Side-chain replacements in a minibinder against a DUF4376 protein

The target is a DUF4376 domain-containing protein from Hyphomicrobiales.

Target sequence: MSWALIIDDTVHEVFAEKPVLHPSLDLVEVASDVEPGWRRINGVIAPPPDPTLEERRTALIAAVGFIANRMVAEGAPYLGQRIALDEGSRADITGMATTAVAAAGGAVPWPESYSLGWITQANSRLALPTPADGLALAAAVGDYYARIRQHARTLKDVLIAATDEAALHAIDITAGWPDE

Starting binder sequence: GEEELKEKIFEKIEKVAKRNPEAGQKIMIYFGQGGPVAIRHLIKKLAKEVDDPEVKKILEEMAELVLELIEEELKQ

All structures and outcomes described here are model predictions, and none comes from an experiment.

1. The first candidate carries I29W in the binder's second helix, where isoleucine rests against target residues P51, R56, A59 and L60. It scores far below the starting sequence, which remains the working design. The model cannot place the altered binder reliably, so its contacts are unknown. The broad indole ring is probably too large for the space that isoleucine fills.

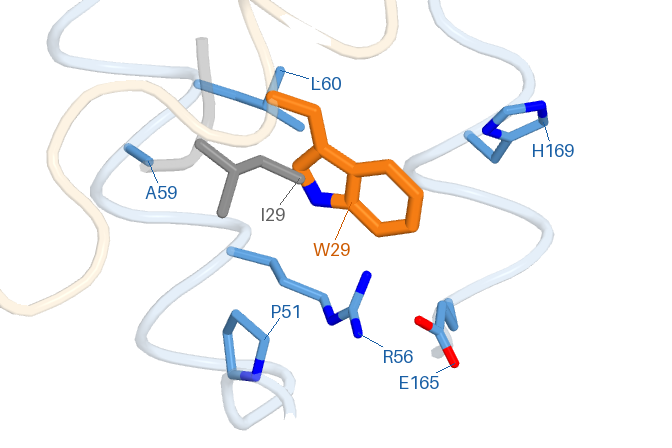
I29W is shown near target P51, R56, A59 and L60, with the old side chain gray, the new one orange and target residues blue. These views use one predicted model apiece and draw its polar contacts as dashes; the text follows the consensus of the predictions, so the two can differ.

2. E14R reverses a charge in the binder's first helix, where glutamate forms a salt bridge with target R70. The modelled interface deteriorates sharply, and no dependable arrangement of the two proteins emerges. A likely reason is that arginine removes the attraction and sets two positive groups side by side.

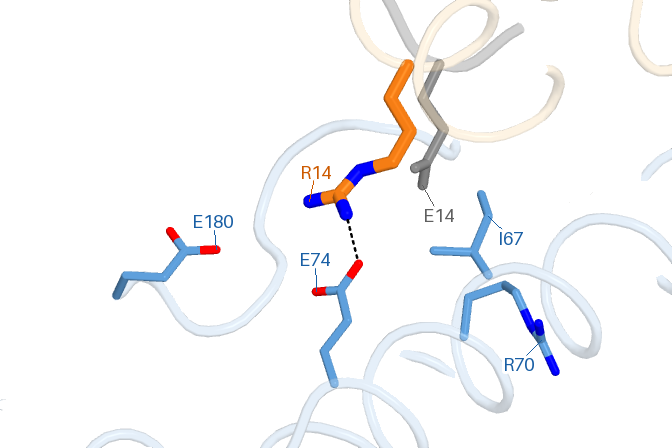
E14R appears with target residues I67, R70, E74 and E180.

3. Binder Q25, in the second helix, lies against target L60 and H169 and hydrogen-bonds to the backbone of L168. With Q25R, the candidate comes out far behind in the prediction. Its position on the target is uncertain, but the longer, charged arginine may be unable to reproduce the fit of the neutral amide.

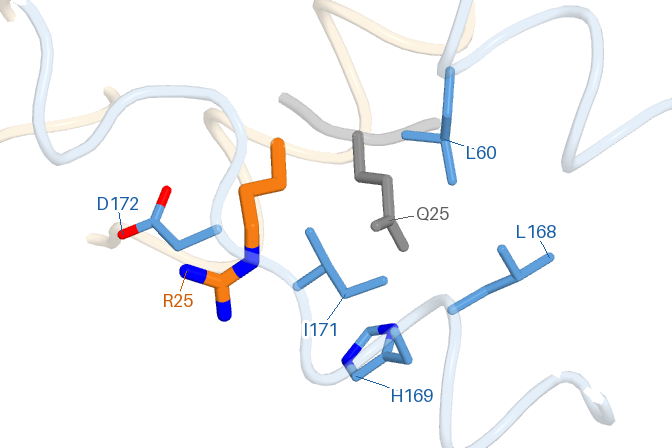
Target L60, L168, H169 and I171 are drawn around Q25R.

4. E14D keeps the negative charge that pairs with target R70 and shortens the side chain by one methylene group. This candidate scores far below the working design and yields no trustworthy complex. Charge alone appears insufficient here: the carboxylate may need the full reach of glutamate to meet its partner.

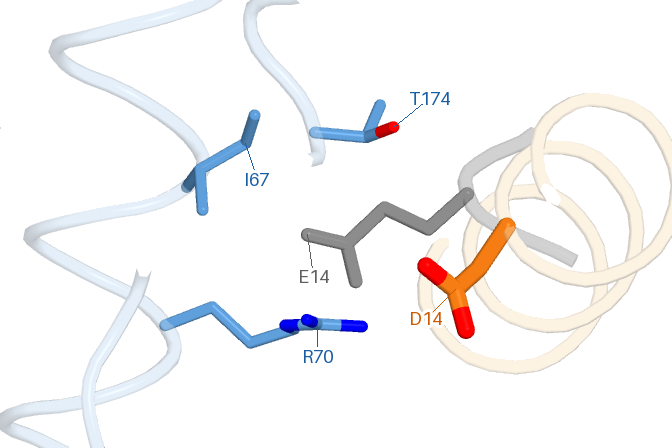
E14D is shown beside target I67, R70 and T174.

5. In the binder's third helix, V37M replaces a valine that sits on the target's strand residues I7, T10 and H12. The modelled interface deteriorates greatly, leaving the binder's placement unresolved. Both side chains are nonpolar, so shape is the likelier issue, with compact, branched valine suiting this surface better than long, flexible methionine.

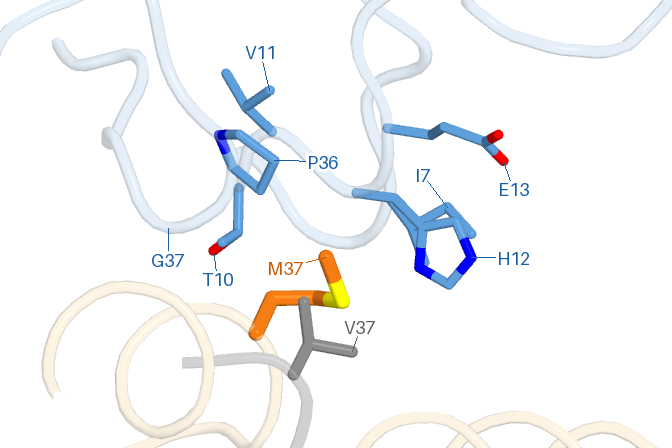
V37M is displayed with target residues including I7, T10, H12 and P36.

6. P36V replaces a binder proline at the start of the third helix that only grazes target D8. The candidate falls far behind in the prediction, with no reliable docking geometry. So slight a contact does not explain the loss. Proline restricts the backbone and often suits the first turn of a helix, so it may help position its neighbours.

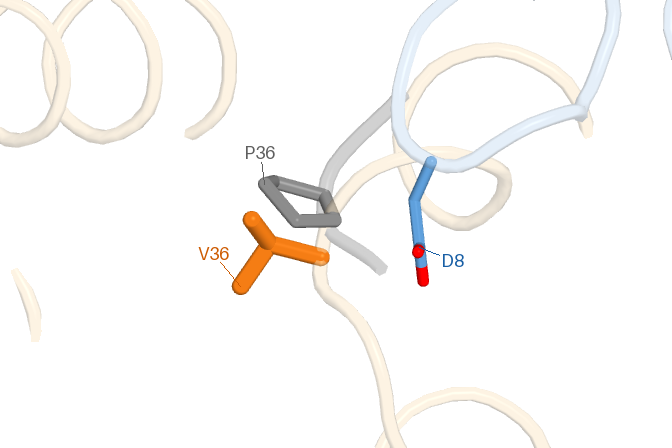
The binder replacement P36V is drawn next to target D8.

7. I29E+A38N changes both the isoleucine lying against target P51, R56, A59 and L60 and a third-helix alanine in marginal contact with target T10. Together they score far below the working design, and the model settles on no convincing complex. Burying a carboxylate beside nonpolar side chains is a plausible cost, although the effects of the two replacements cannot be separated.

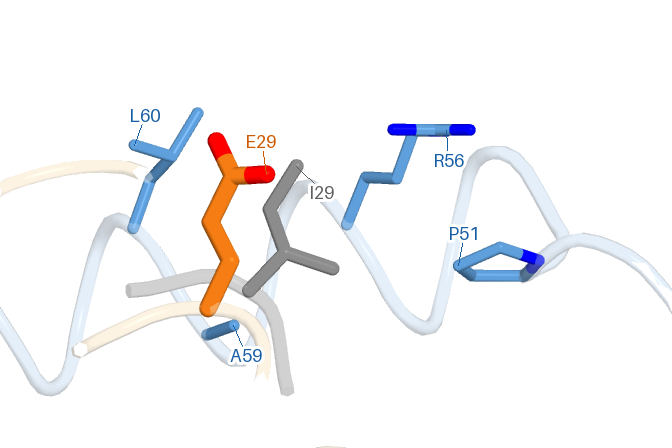
I29E is shown among target P51, R56, A59 and L60.

8. E14P+K18H alters two residues in the binder's first helix: the glutamate paired with target R70, and a lysine hydrogen-bonded to the backbone of target T174. The modelled interface deteriorates severely, and new contacts cannot be assigned. Proline lacks the charge and tends to break a helix, while histidine has less reach than lysine. Either or both could be responsible.

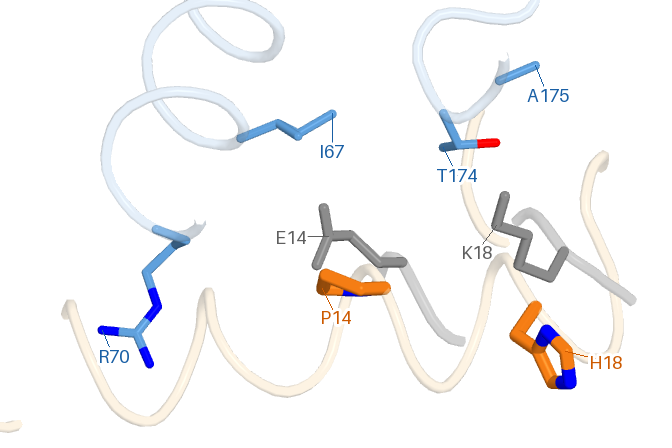
E14P+K18H appears with target I67, R70, T174 and A175.

9. F10K replaces a first-helix phenylalanine whose ring meets target A63, F66 and I67. The prediction puts this candidate far behind and gives it no secure position on the target. That patch is nonpolar, so exchanging an aromatic ring for a charged chain probably sacrifices hydrophobic packing.

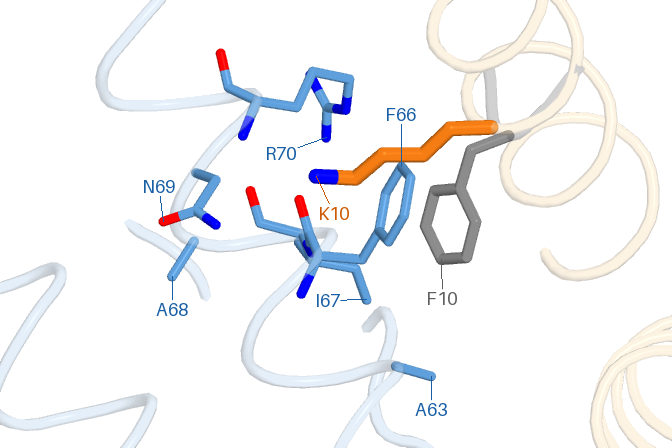
F10K is overlaid on the working design's pose, near target A63, F66, I67 and R70.

10. G32F puts an aromatic side chain on the binder's second helix, where glycine makes only glancing contact with target A59. The candidate scores far above the starting sequence and becomes the working design. The new ring lies across target A59, A62, A63 and F66. Elsewhere, binder E22 now touches target H169, binder Q25 hydrogen-bonds to that histidine, and binder M28 meets target A63. The small alanines probably leave a nonpolar hollow for phenylalanine to fill, and removing glycine may also steady the helix.

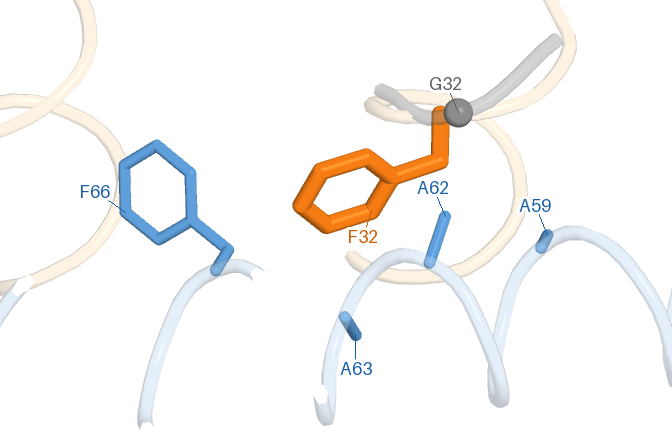
G32F is shown against target A59, A62, A63 and F66.

11. E7F+F32L changes a first-helix glutamate that brushes target F66, along with the phenylalanine now covering target A59, A62, A63 and F66. The pair comes out far behind in the prediction, without a dependable bound structure. Leucine may cover the patch less well than a flat ring, but the phenylalanine at binder position 7 could also be at fault.

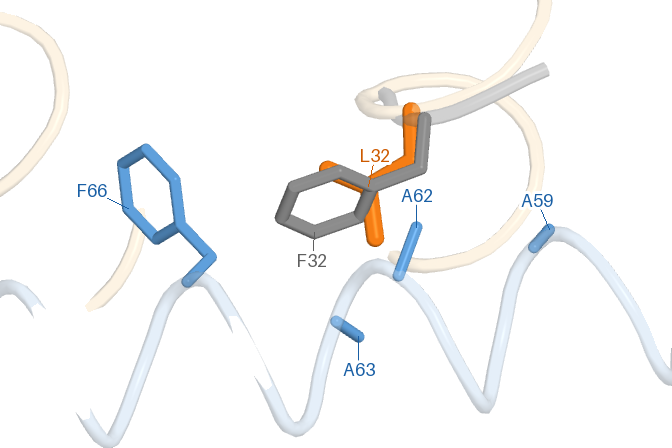
F32L is drawn with target A59, A62, A63 and F66.

12. In the working design, binder Q25 touches target L60 and hydrogen-bonds to target H169 and the L168 backbone. Q25E, which keeps nearly the same shape, scores below it. Glutamate hydrogen-bonds to target H169 and rests against it, but loses the L60 contact and the backbone bond. A charged carboxylate cannot donate a hydrogen bond to a backbone carbonyl. Taken with Q25R, this suggests that the site prefers a neutral donor of glutamine's size.

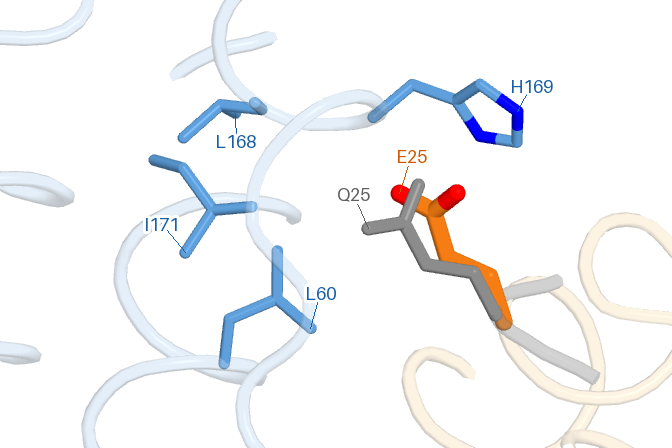
Q25E appears beside target L60, L168, H169 and I171.

13. K6P replaces a lysine in the binder's first helix that scarcely reaches target F66. The modelled interface deteriorates drastically, and the binder's location becomes uncertain. The old contact offers little explanation. More likely, proline disturbs the helix that presents binder F10 and E14, since it lacks the backbone NH needed for helical hydrogen bonding.

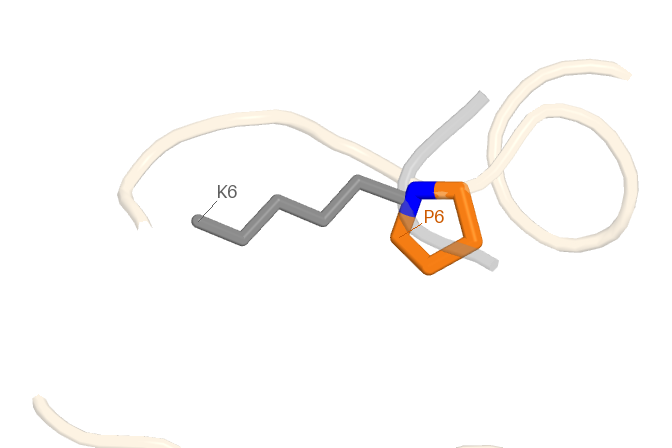
K6P is shown with no target residue close enough to draw.

14. F32Y adds a hydroxyl group to the binder ring that covers target A59, A62, A63 and F66. The result scores far below the working design. Tyrosine keeps the alanine contacts but no longer engages target F66. Also lost are the hydrogen bond from binder Q25 to target H169 and the contacts of binder M28 and I70 with target A63 and H12, respectively. The hydroxyl may be hard to accommodate in this nonpolar site, shifting the binder as a whole.

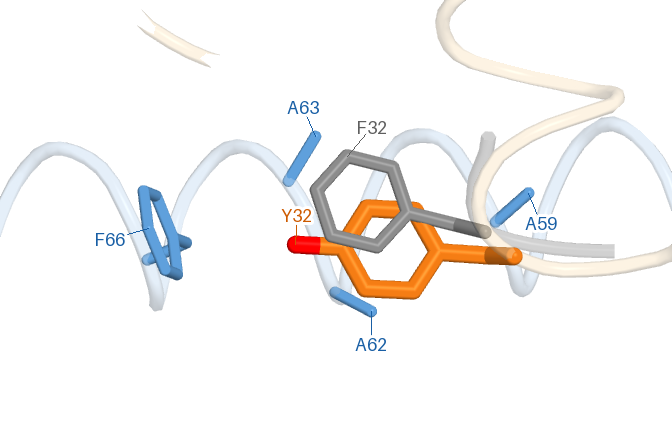
Target A59, A62, A63 and F66 are displayed around F32Y.

15. A38V enlarges the third-helix alanine that lightly touches target T10. The candidate comes out about level in the prediction, and the working design keeps alanine. Valine reaches target G37 and P48, and binder Q33 gains contact with target P51. In the fourth helix, binder I70 and L74 lose contact with target H12 and I7, while binder E73 is no longer near the like charge of target D8. These gains and losses may simply cancel.

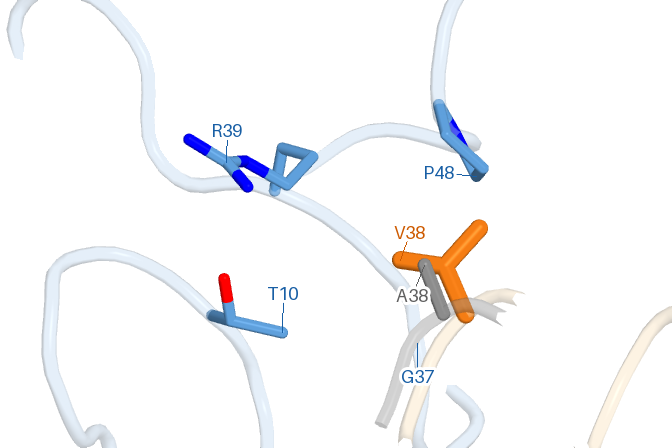
A38V is shown with target T10, G37, R39 and P48.

16. H41N replaces a third-helix histidine that leans on target P36 and G37 and hydrogen-bonds to the backbone of that proline. The modelled interface improves, and H41N joins G32F in the working design. Asparagine stays against target P36 and now hydrogen-bonds to target E35. Binder E14 gains packing with target I67 and R70, as does binder F31 with target F66. Binder M28 and I70 lose their contacts with target A63 and H12, and binder E73 no longer sits close to target D8. The smaller amide may suit this target loop better, letting the binder settle slightly differently.

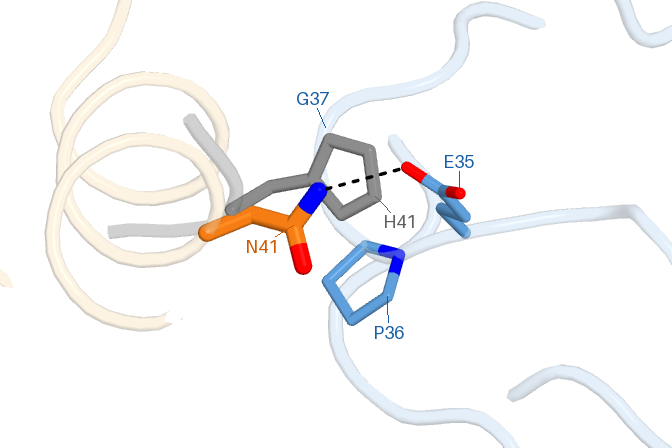
H41N is drawn beside target E35, P36 and G37.

17. G35N+I39L changes a glycine in the loop before the binder's third helix and an isoleucine within that helix, neither in steady contact with the target. The candidate comes out ahead in the prediction, and both replacements are kept. Binder N35 hydrogen-bonds to the backbone of target G37 and lies against target R39, whereas binder L39 makes no lasting target contact. Binder K18 regains its backbone bond to target T174 and packs against it, while binder Q33 loses its packing with target E55. The asparagine contacts are a plausible cause, but leucine may contribute through the binder's own fold, and neither replacement is tested alone.

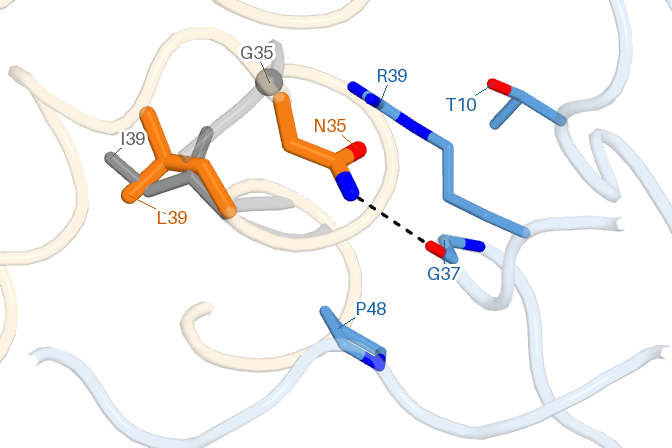
G35N+I39L appears with target T10, G37, R39 and P48.

The best design overall carries G32F+G35N+I39L+H41N. It scores far above the starting sequence, and its interface is predicted with confidence.

Final binder sequence: GEEELKEKIFEKIEKVAKRNPEAGQKIMIYFFQGNPVALRNLIKKLAKEVDDPEVKKILEEMAELVLELIEEELKQ

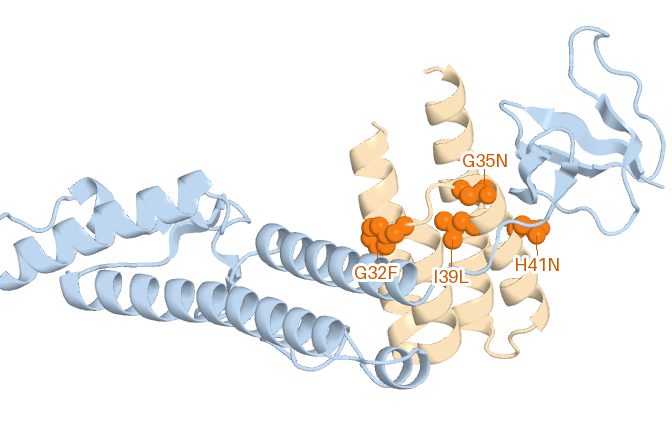
The whole final complex shows the target in pale blue, the binder in pale orange and the side chains that differ from the start as orange spheres.

Against this target, the predictions favor closely fitted nonpolar side chains along the target helix bearing A59, L60, A62, A63, F66 and I67. Binder F10, I29 and F32 cover this surface, with F31 alongside. Phenylalanine at binder position 32 gives the largest predicted gain, and even tyrosine is a poor substitute. On the target's strands, near T10 and H12, compact valine is preferred to methionine at binder position 37.

Around this core, the predictions favor polar groups with suitable reach: glutamate at binder position 14 for target R70, glutamine at 25 for the target backbone at L168 and I171, and asparagine at 41 for target E35. Binder N35, which meets target G37 and R39, is supported only in combination with L39. The final model also pairs binder K18 with target T174 and E180, and binder K45 with target E35, although no candidate isolates their value.

The predictions disfavor tryptophan at binder position 29, charges facing the nonpolar patch or at position 25, and a shorter or positive side chain at position 14. They also argue against putting proline into the binder's first helix or exchanging binder P36 for valine, since even a residue with little target contact may be needed to hold the interface in shape.